Side chains at the interface of a nanobody and a CENP-V/GFA domain

The target is a CENP-V/GFA domain-containing protein from Dothideales: MAKGSCLCGDVKFEYQGEPAAKAACHCLPCRKTSGTTNSYNLMIPTDKYKILSGSLRTFTRKGDSGKDVTYNYCQNCPTVLFVQVEAMPGINIVKMGTLDDEDAYEGLGKPGMEIYTKNRPSWCDPIPGAKQKESS

The starting binder is a nanobody: QVQLQESGGGLVQPGGSLRLSCAASGTDDVIDFMGWYRQAPGKERELVASISSGGTTYYAESVEGRFTISRDNVKNTLYLQMNSLKPEDTAMYYCRDFIDFSWGQGTQVTVSS

Predicted complex (target, then binder):
């Protein structure tokens, strides 16, 4: 079981079990929402993920596939908690940085995949051992 | 690219069992995240079960205790053992690598009422 929250603390969530997959995404939308070169994502089955408190808003755009990408973010602060994509039903794409445990990154380990690596700056090294995809 | 081929569907009586198989080809690497979806007539596809390369499993509540997902990394094959089948399990079943987002043709499971 893992617990997380938004920056202001209004939204709290938990999920059960381990992530089904972990991926770094270098797409431009991920750069905008994270404020850095990529986002780190945990793929969690939707019915294993619960909002415990707080209120979310949504923003929806079309992804490269033409299918909807929906961001779930705190109504009070800029934190995106998770993303749902129409192309991947039944999965919440949880933003790794919203986990509360200070040791969460070490416990989860490195992502197994990087996507949109065509956007990775030359001064950022690939994650060792991760599969590399130029796009999604 | 990874290619996935579903098999093992068929017609079965309520309470019966089936074992679905999904053979992966086009890679020597262990596939990180795989799962089974199903789609009943007139309904949306739903995630039934998934398994990570490390063996972490997920089951939808409707099948928990009755279905078992497993994988054989030597044969590059994913399995779904379906026991105690019910008419509501009737659906087209799809195996999926969650990276590609493409759907194959699936394998039909029909449980007669």
């Amino acid at each position: 079981m893992a617990k997380g929250s938004c920056l202001c603390g209004d939204v709290k969530f938990e999920y059960q079990g381990e992530p089904a997959a972990k991926a770094a995404c270098h797409c431009l939308p991920c750069r905008k929402t994270s404020g850095t070169t990529n986002s780190y994502n945990l793929m969690i089955p939707t019915d294993k993920y619960k909002i415990l408190s707080g209120s979310l808003r949504t923003f929806t755009r079309k992804g490269d596939s033409g299918k909807d990408v929906t961001y779930n973010y705190c109504q009070n602060c800029p934190t995106v908690l998770f993303v749902q994509v129409e192309a991947m039903p039944g999965i919440n794409i949880v933003k790794m940085g919203t986990l509360d445990d200070e040791d969460a990154y070490e416990g989860l380990g490195k992502p197994g995949m990087e996507i949109y690596t065509k956007n990775r700056p030359s001064w950022c090294d690939p994650i060792p051992g991760a599969k590399q995809k130029e796009s999604s | 690219q990874v290619q996935l081929q579903e098999s093992g569907g068929g017609l079965v009586q309520p309470g019966g069992s089936l074992r679905l198989s999904c053979a992966a080809s086009g890679t020597d690497d262990v596939i990180d995240f795989m799962g089974w979806y199903r789609q009943a007539p007139g309904k949306e596809r739903e995630l039934v079960a998934s398994i990570s390369s490390g063996g972490t499993t997920y089951y939808a509540e409707s099948v928990e205790g009755r279905f078992t997902i497993s994988r054989d990394n030597v044969k590059n094959t994913l399995y779904l053992q379906m026991n105690s089948l019910k008419p509501e399990d009737t659906a087209m079943y799809y195996c999926r690598d969650f990276i590609d987002f493409s759907w194959g043709q699936g394998t039909q499971v029909t449980v007669s009422s």

The site on the target includes strand residues Ala20, Ala21, Met43, Pro45, Ile91, Met113, Lys131 and Lys133, helical residues Asp47 and Lys48, and loops carrying Glu18, Pro19 and Ala87 to Gly90. Numbering runs sequentially along each chain and follows no antibody scheme. All structures and outcomes here are computed predictions, not laboratory measurements. Each variant is built on and compared with the template, meaning the best design so far.

The first variant combines Y58K in CDR2 with F101W in CDR3. The binder's Tyr58 lies against the target's Pro45, Asp47 and Lys48 and hydrogen-bonds to Asp47, while Phe101 rests on the target's Met88. The variant ranks far lower and has no reliable bound pose. Losing the well-connected tyrosine is a plausible cause, but the bulkier tryptophan could also contribute.

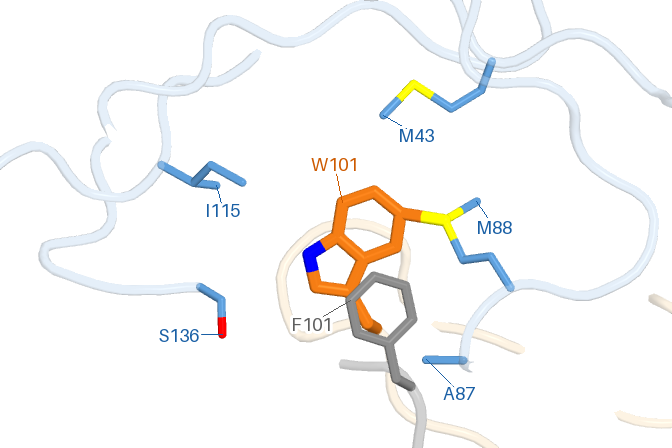
F101W near the target's Met43, Ala87 and Met88, with the old side chain gray, the new one orange and target residues blue. These views use one predicted model apiece and draw its polar contacts as dashes; some don't hold up in repeat predictions, and the text doesn't count them.

Next come F33M in CDR1 and T56Y in CDR2. Phe33 covers the target's Ala20, Ala21 and Ile91, and Thr56 touches and hydrogen-bonds to its Glu18. The pair ranks level with the template. Met33 keeps both alanines but loses Ile91, while Tyr56 leans on Glu18 and bonds to its backbone. Both may be adequate substitutes, or their effects may cancel.

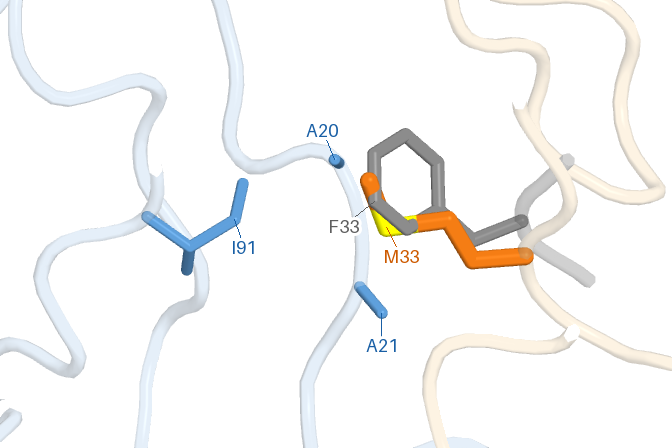
F33M beside the target's Ala20, Ala21 and Ile91.

T56R replaces the same threonine, the partner of the target's Glu18, with a positively charged residue. This is a poorer predicted binder. A salt bridge might seem likely, but the pose is too uncertain to show one or to explain the decline.

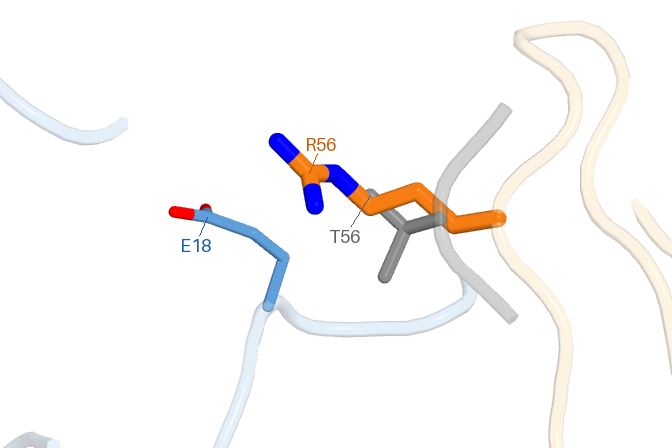
T56R beside the target's Glu18.

D29W changes a CDR1 aspartate that only grazes the target's Lys131. The replacement is predicted to be harmless, with no gain. Trp29 finds no stable partner, so its large ring seems to go unused. The hydrogen bond from Thr56 to the target's Glu18 also disappears.

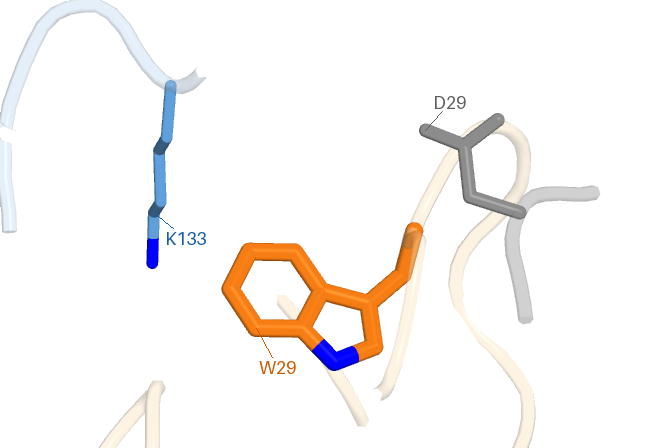
D29W near the target's Lys133, with the old binder laid onto the new pose.

T56V swaps a hydroxyl for a methyl group on the residue that hydrogen-bonds to the target's Glu18. The ranking hardly moves. Valine still touches Glu18 without the bond, suggesting that this bond contributes little. The starting design remains the template.

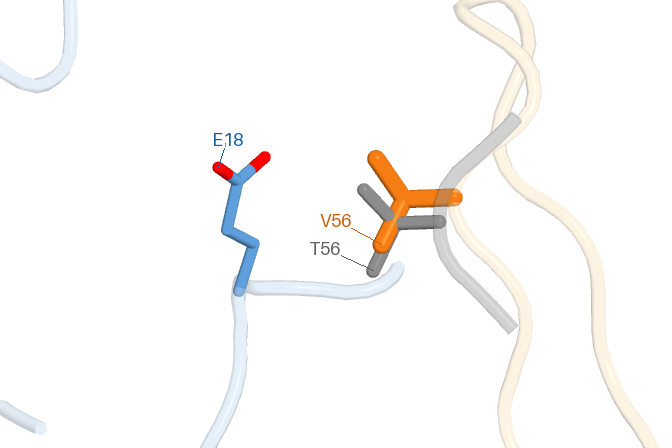
T56V next to the target's Glu18.

F98I and F101K remove two CDR3 rings, which contact the target's Ile91 and Met88, respectively. This variant ranks higher and becomes the template. Ile98 now meets Met88, Lys101 lies against the target's Ala87, and Thr56 loses its bond to Glu18. Non-aromatic side chains may fit this target loop more comfortably, since even lysine offers a hydrocarbon stem for packing, but neither replacement can be credited alone.

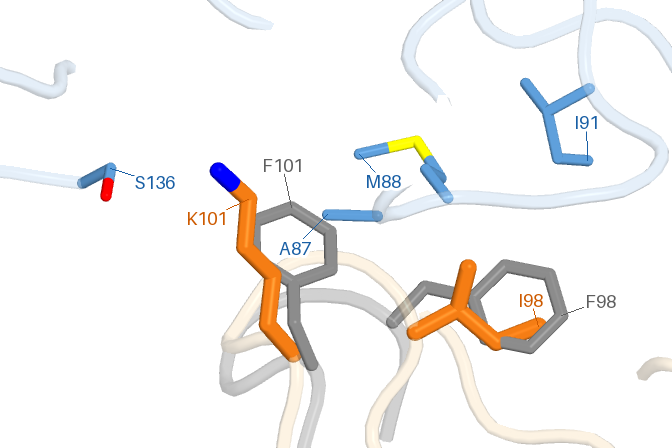
F98I and F101K among the target's Ala87, Met88, Ile91 and Ser136.

T56V is now made in this template, where Thr56 only brushes the target's Glu18 and Pro19. It ranks about the same. Valine settles against Glu18, a contact apparently too minor to matter.

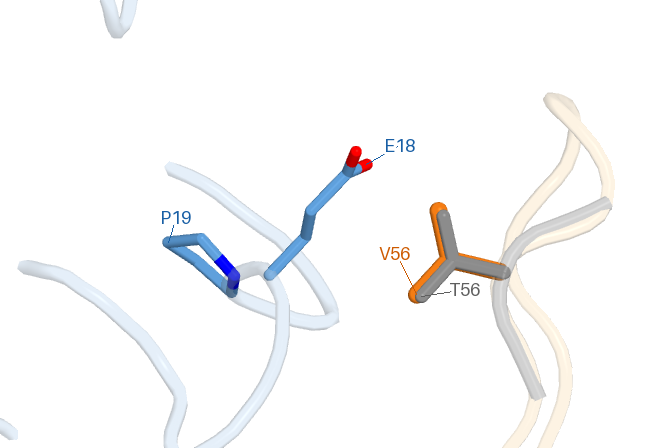
T56V with the target's Glu18 and Pro19.

D29H and D32S remove two negative charges from CDR1. Both aspartates lightly touch the target's Lys131, and Asp32 also skims its Ala21. The pair is predicted to be very harmful, and no dependable pose emerges. Weaker attraction to the lysine is one possibility, although such slight contacts do not explain so large a drop.

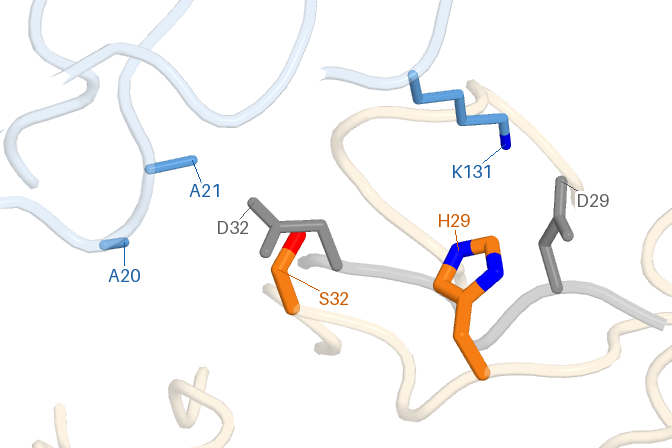
D29H and D32S near the target's Ala20, Ala21 and Lys131.

Another variant pairs D32S with R96Q. Asp32 has the same faint contacts, and Arg96 in CDR3 hydrogen-bonds to the backbone of the target's Ala87. The ranking is essentially unchanged. Gln96 preserves that bond, probably because its amide is also a donor, and Ser32 just reaches the target's Met113 and Lys131. D32S is thus tolerated here, which points to His29, or the loss of both charges together, as the earlier problem.

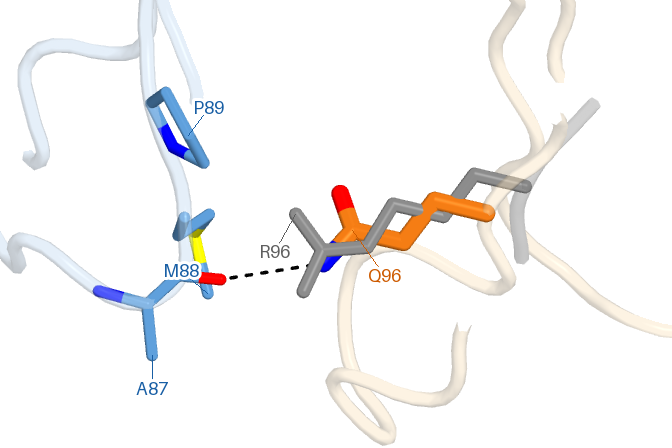
R96Q beside the target's Ala87, Met88 and Pro89.

S52N lengthens a CDR2 serine that scarcely reaches the target's Ala20. The result is a better predicted binder, and Asn52 is carried forward. It hydrogen-bonds to the backbone of Ala20, so the likely benefit is a polar group that spans a gap serine could not. Even a nonpolar target residue offers polar partners through its main chain.

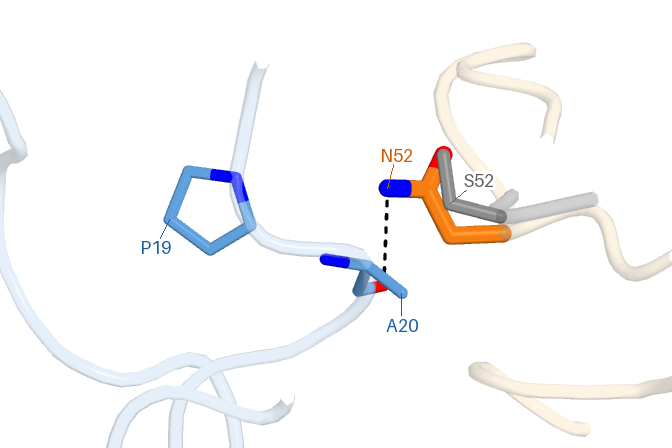
S52N beside the target's Pro19 and Ala20.

With Asn52 in place, T56V is tested again, Thr56 still being at the fringe of the target's Glu18 and Pro19. The replacement is predicted to be neutral. Valine contacts Glu18 as before, reinforcing the inference that this contact adds little.

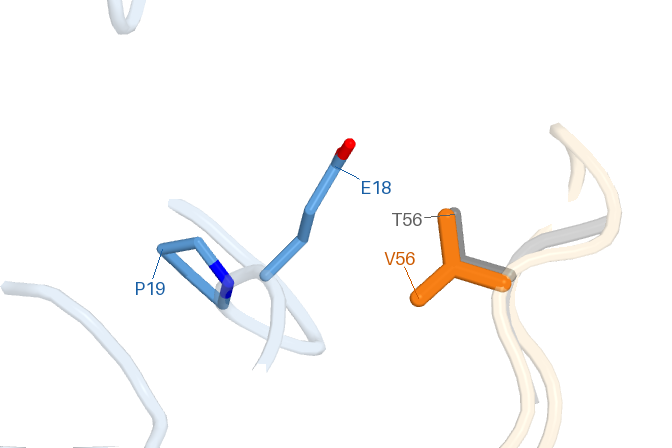
T56V near the target's Glu18 and Pro19.

F33L shrinks a residue that in this template contacts the target's Ala20, Ala21, Met43 and Ile91. It is predicted to be helpful and joins the template. Leu33 keeps only the alanines, but the binder's Asp32 now meets the target's Met113, and its Ile99 gains the target's Met43. The smaller side chain may let neighboring loops settle closer. Methionine kept the same alanines without a gain, so leucine's branched shape may matter, although that test included T56Y and used an earlier template.

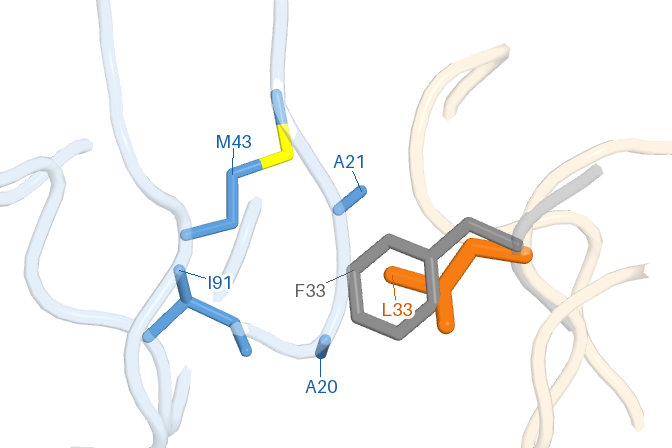
F33L among the target's Ala20, Ala21, Met43 and Ile91.

D29E extends an aspartate that now rests against the target's Lys131. The variant ranks alongside the template. Glu29 touches that lysine only lightly, and a salt bridge between the binder's Asp100 and the target's Lys133 is lost, so neither interaction seems decisive.

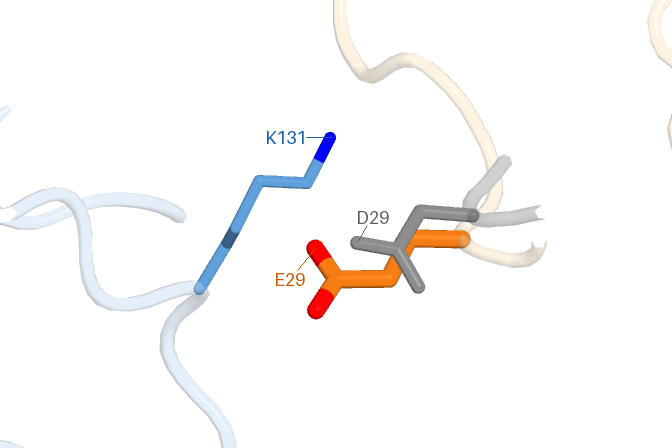
D29E beside the target's Lys131.

I99D puts a charge in place of the CDR3 isoleucine nestled against the target's Met43 and Met113. This variant ranks lower. Asp99 makes only glancing contact with Met113 and Lys133, and the binder's Asp32 loses Met113. A short carboxylate probably suits the greasy methionine surface poorly, even with a lysine nearby.

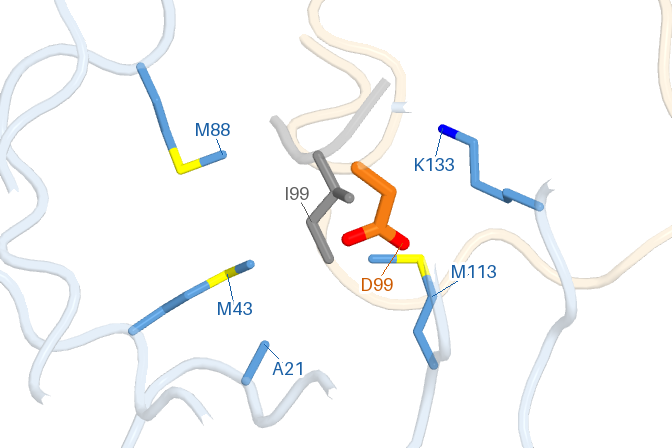
I99D near the target's Met43, Met88, Met113 and Lys133.

D29V and D32Y replace the aspartates lying against the target's Lys131 and Met113, respectively. Together they leave the ranking about where it was. Tyr32 spreads over the target's Ala21, Gly112 and Met113 and bonds to the backbone of its Lys22, while Val29 has no lasting contact. The binder's Val30 trades its backbone hydrogen bond to Lys131 for packing, and its Leu47 leaves the target's Gly90. Gains and losses may balance, and removing both charges is evidently not always harmful in these predictions.

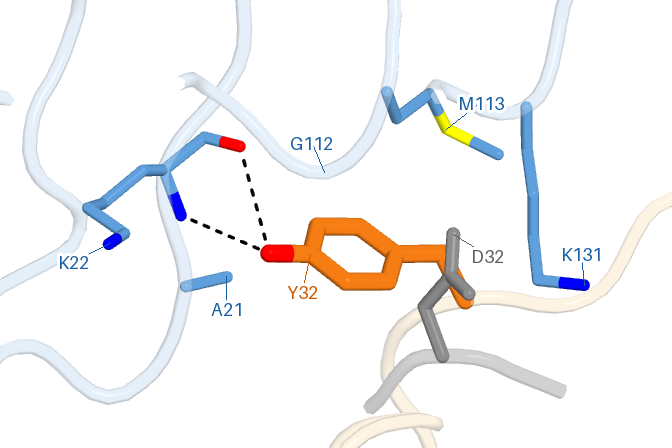
D32Y among the target's Ala21, Lys22, Gly112 and Met113.

The best design overall carries F33L, S52N, F98I and F101K and ranks far higher than the start: QVQLQESGGGLVQPGGSLRLSCAASGTDDVIDLMGWYRQAPGKERELVASINSGGTTYYAESVEGRFTISRDNVKNTLYLQMNSLKPEDTAMYYCRDIIDKSWGQGTQVTVSS

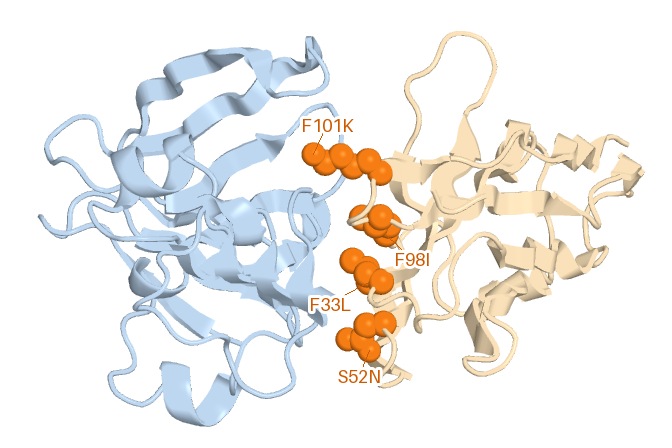
The whole final complex, with the target pale blue, the binder pale orange and side chains that differ from the start as orange spheres.

Against this target, the predictions favor medium-sized aliphatic side chains on the nonpolar surface: binder Leu33 on the target's Ala20 and Ala21, Ile99 on Met43 and Met113, and Ile98 on Met88, the last supported only jointly with Lys101 on Ala87. They also favor polar side chains that reach the target's backbone, as Asn52 does at Ala20 and Arg96 at Ala87, where glutamine appears to serve too. The best design retains Tyr58 against the target's Pro45, Asp47 and Lys48, along with contacts from binder positions never varied: Tyr37 to Pro89, Leu47 to Gly90 and the Val30 backbone to Lys131.

Binder positions 29, 32 and 56 accept several replacements without gain. The predictions argue against aspartate at 99, arginine at 56, and the pairs Y58K with F101W and D29H with D32S. Overall, they favor well-fitted nonpolar packing and backbone hydrogen bonds over adding a charge merely because an opposite one lies nearby.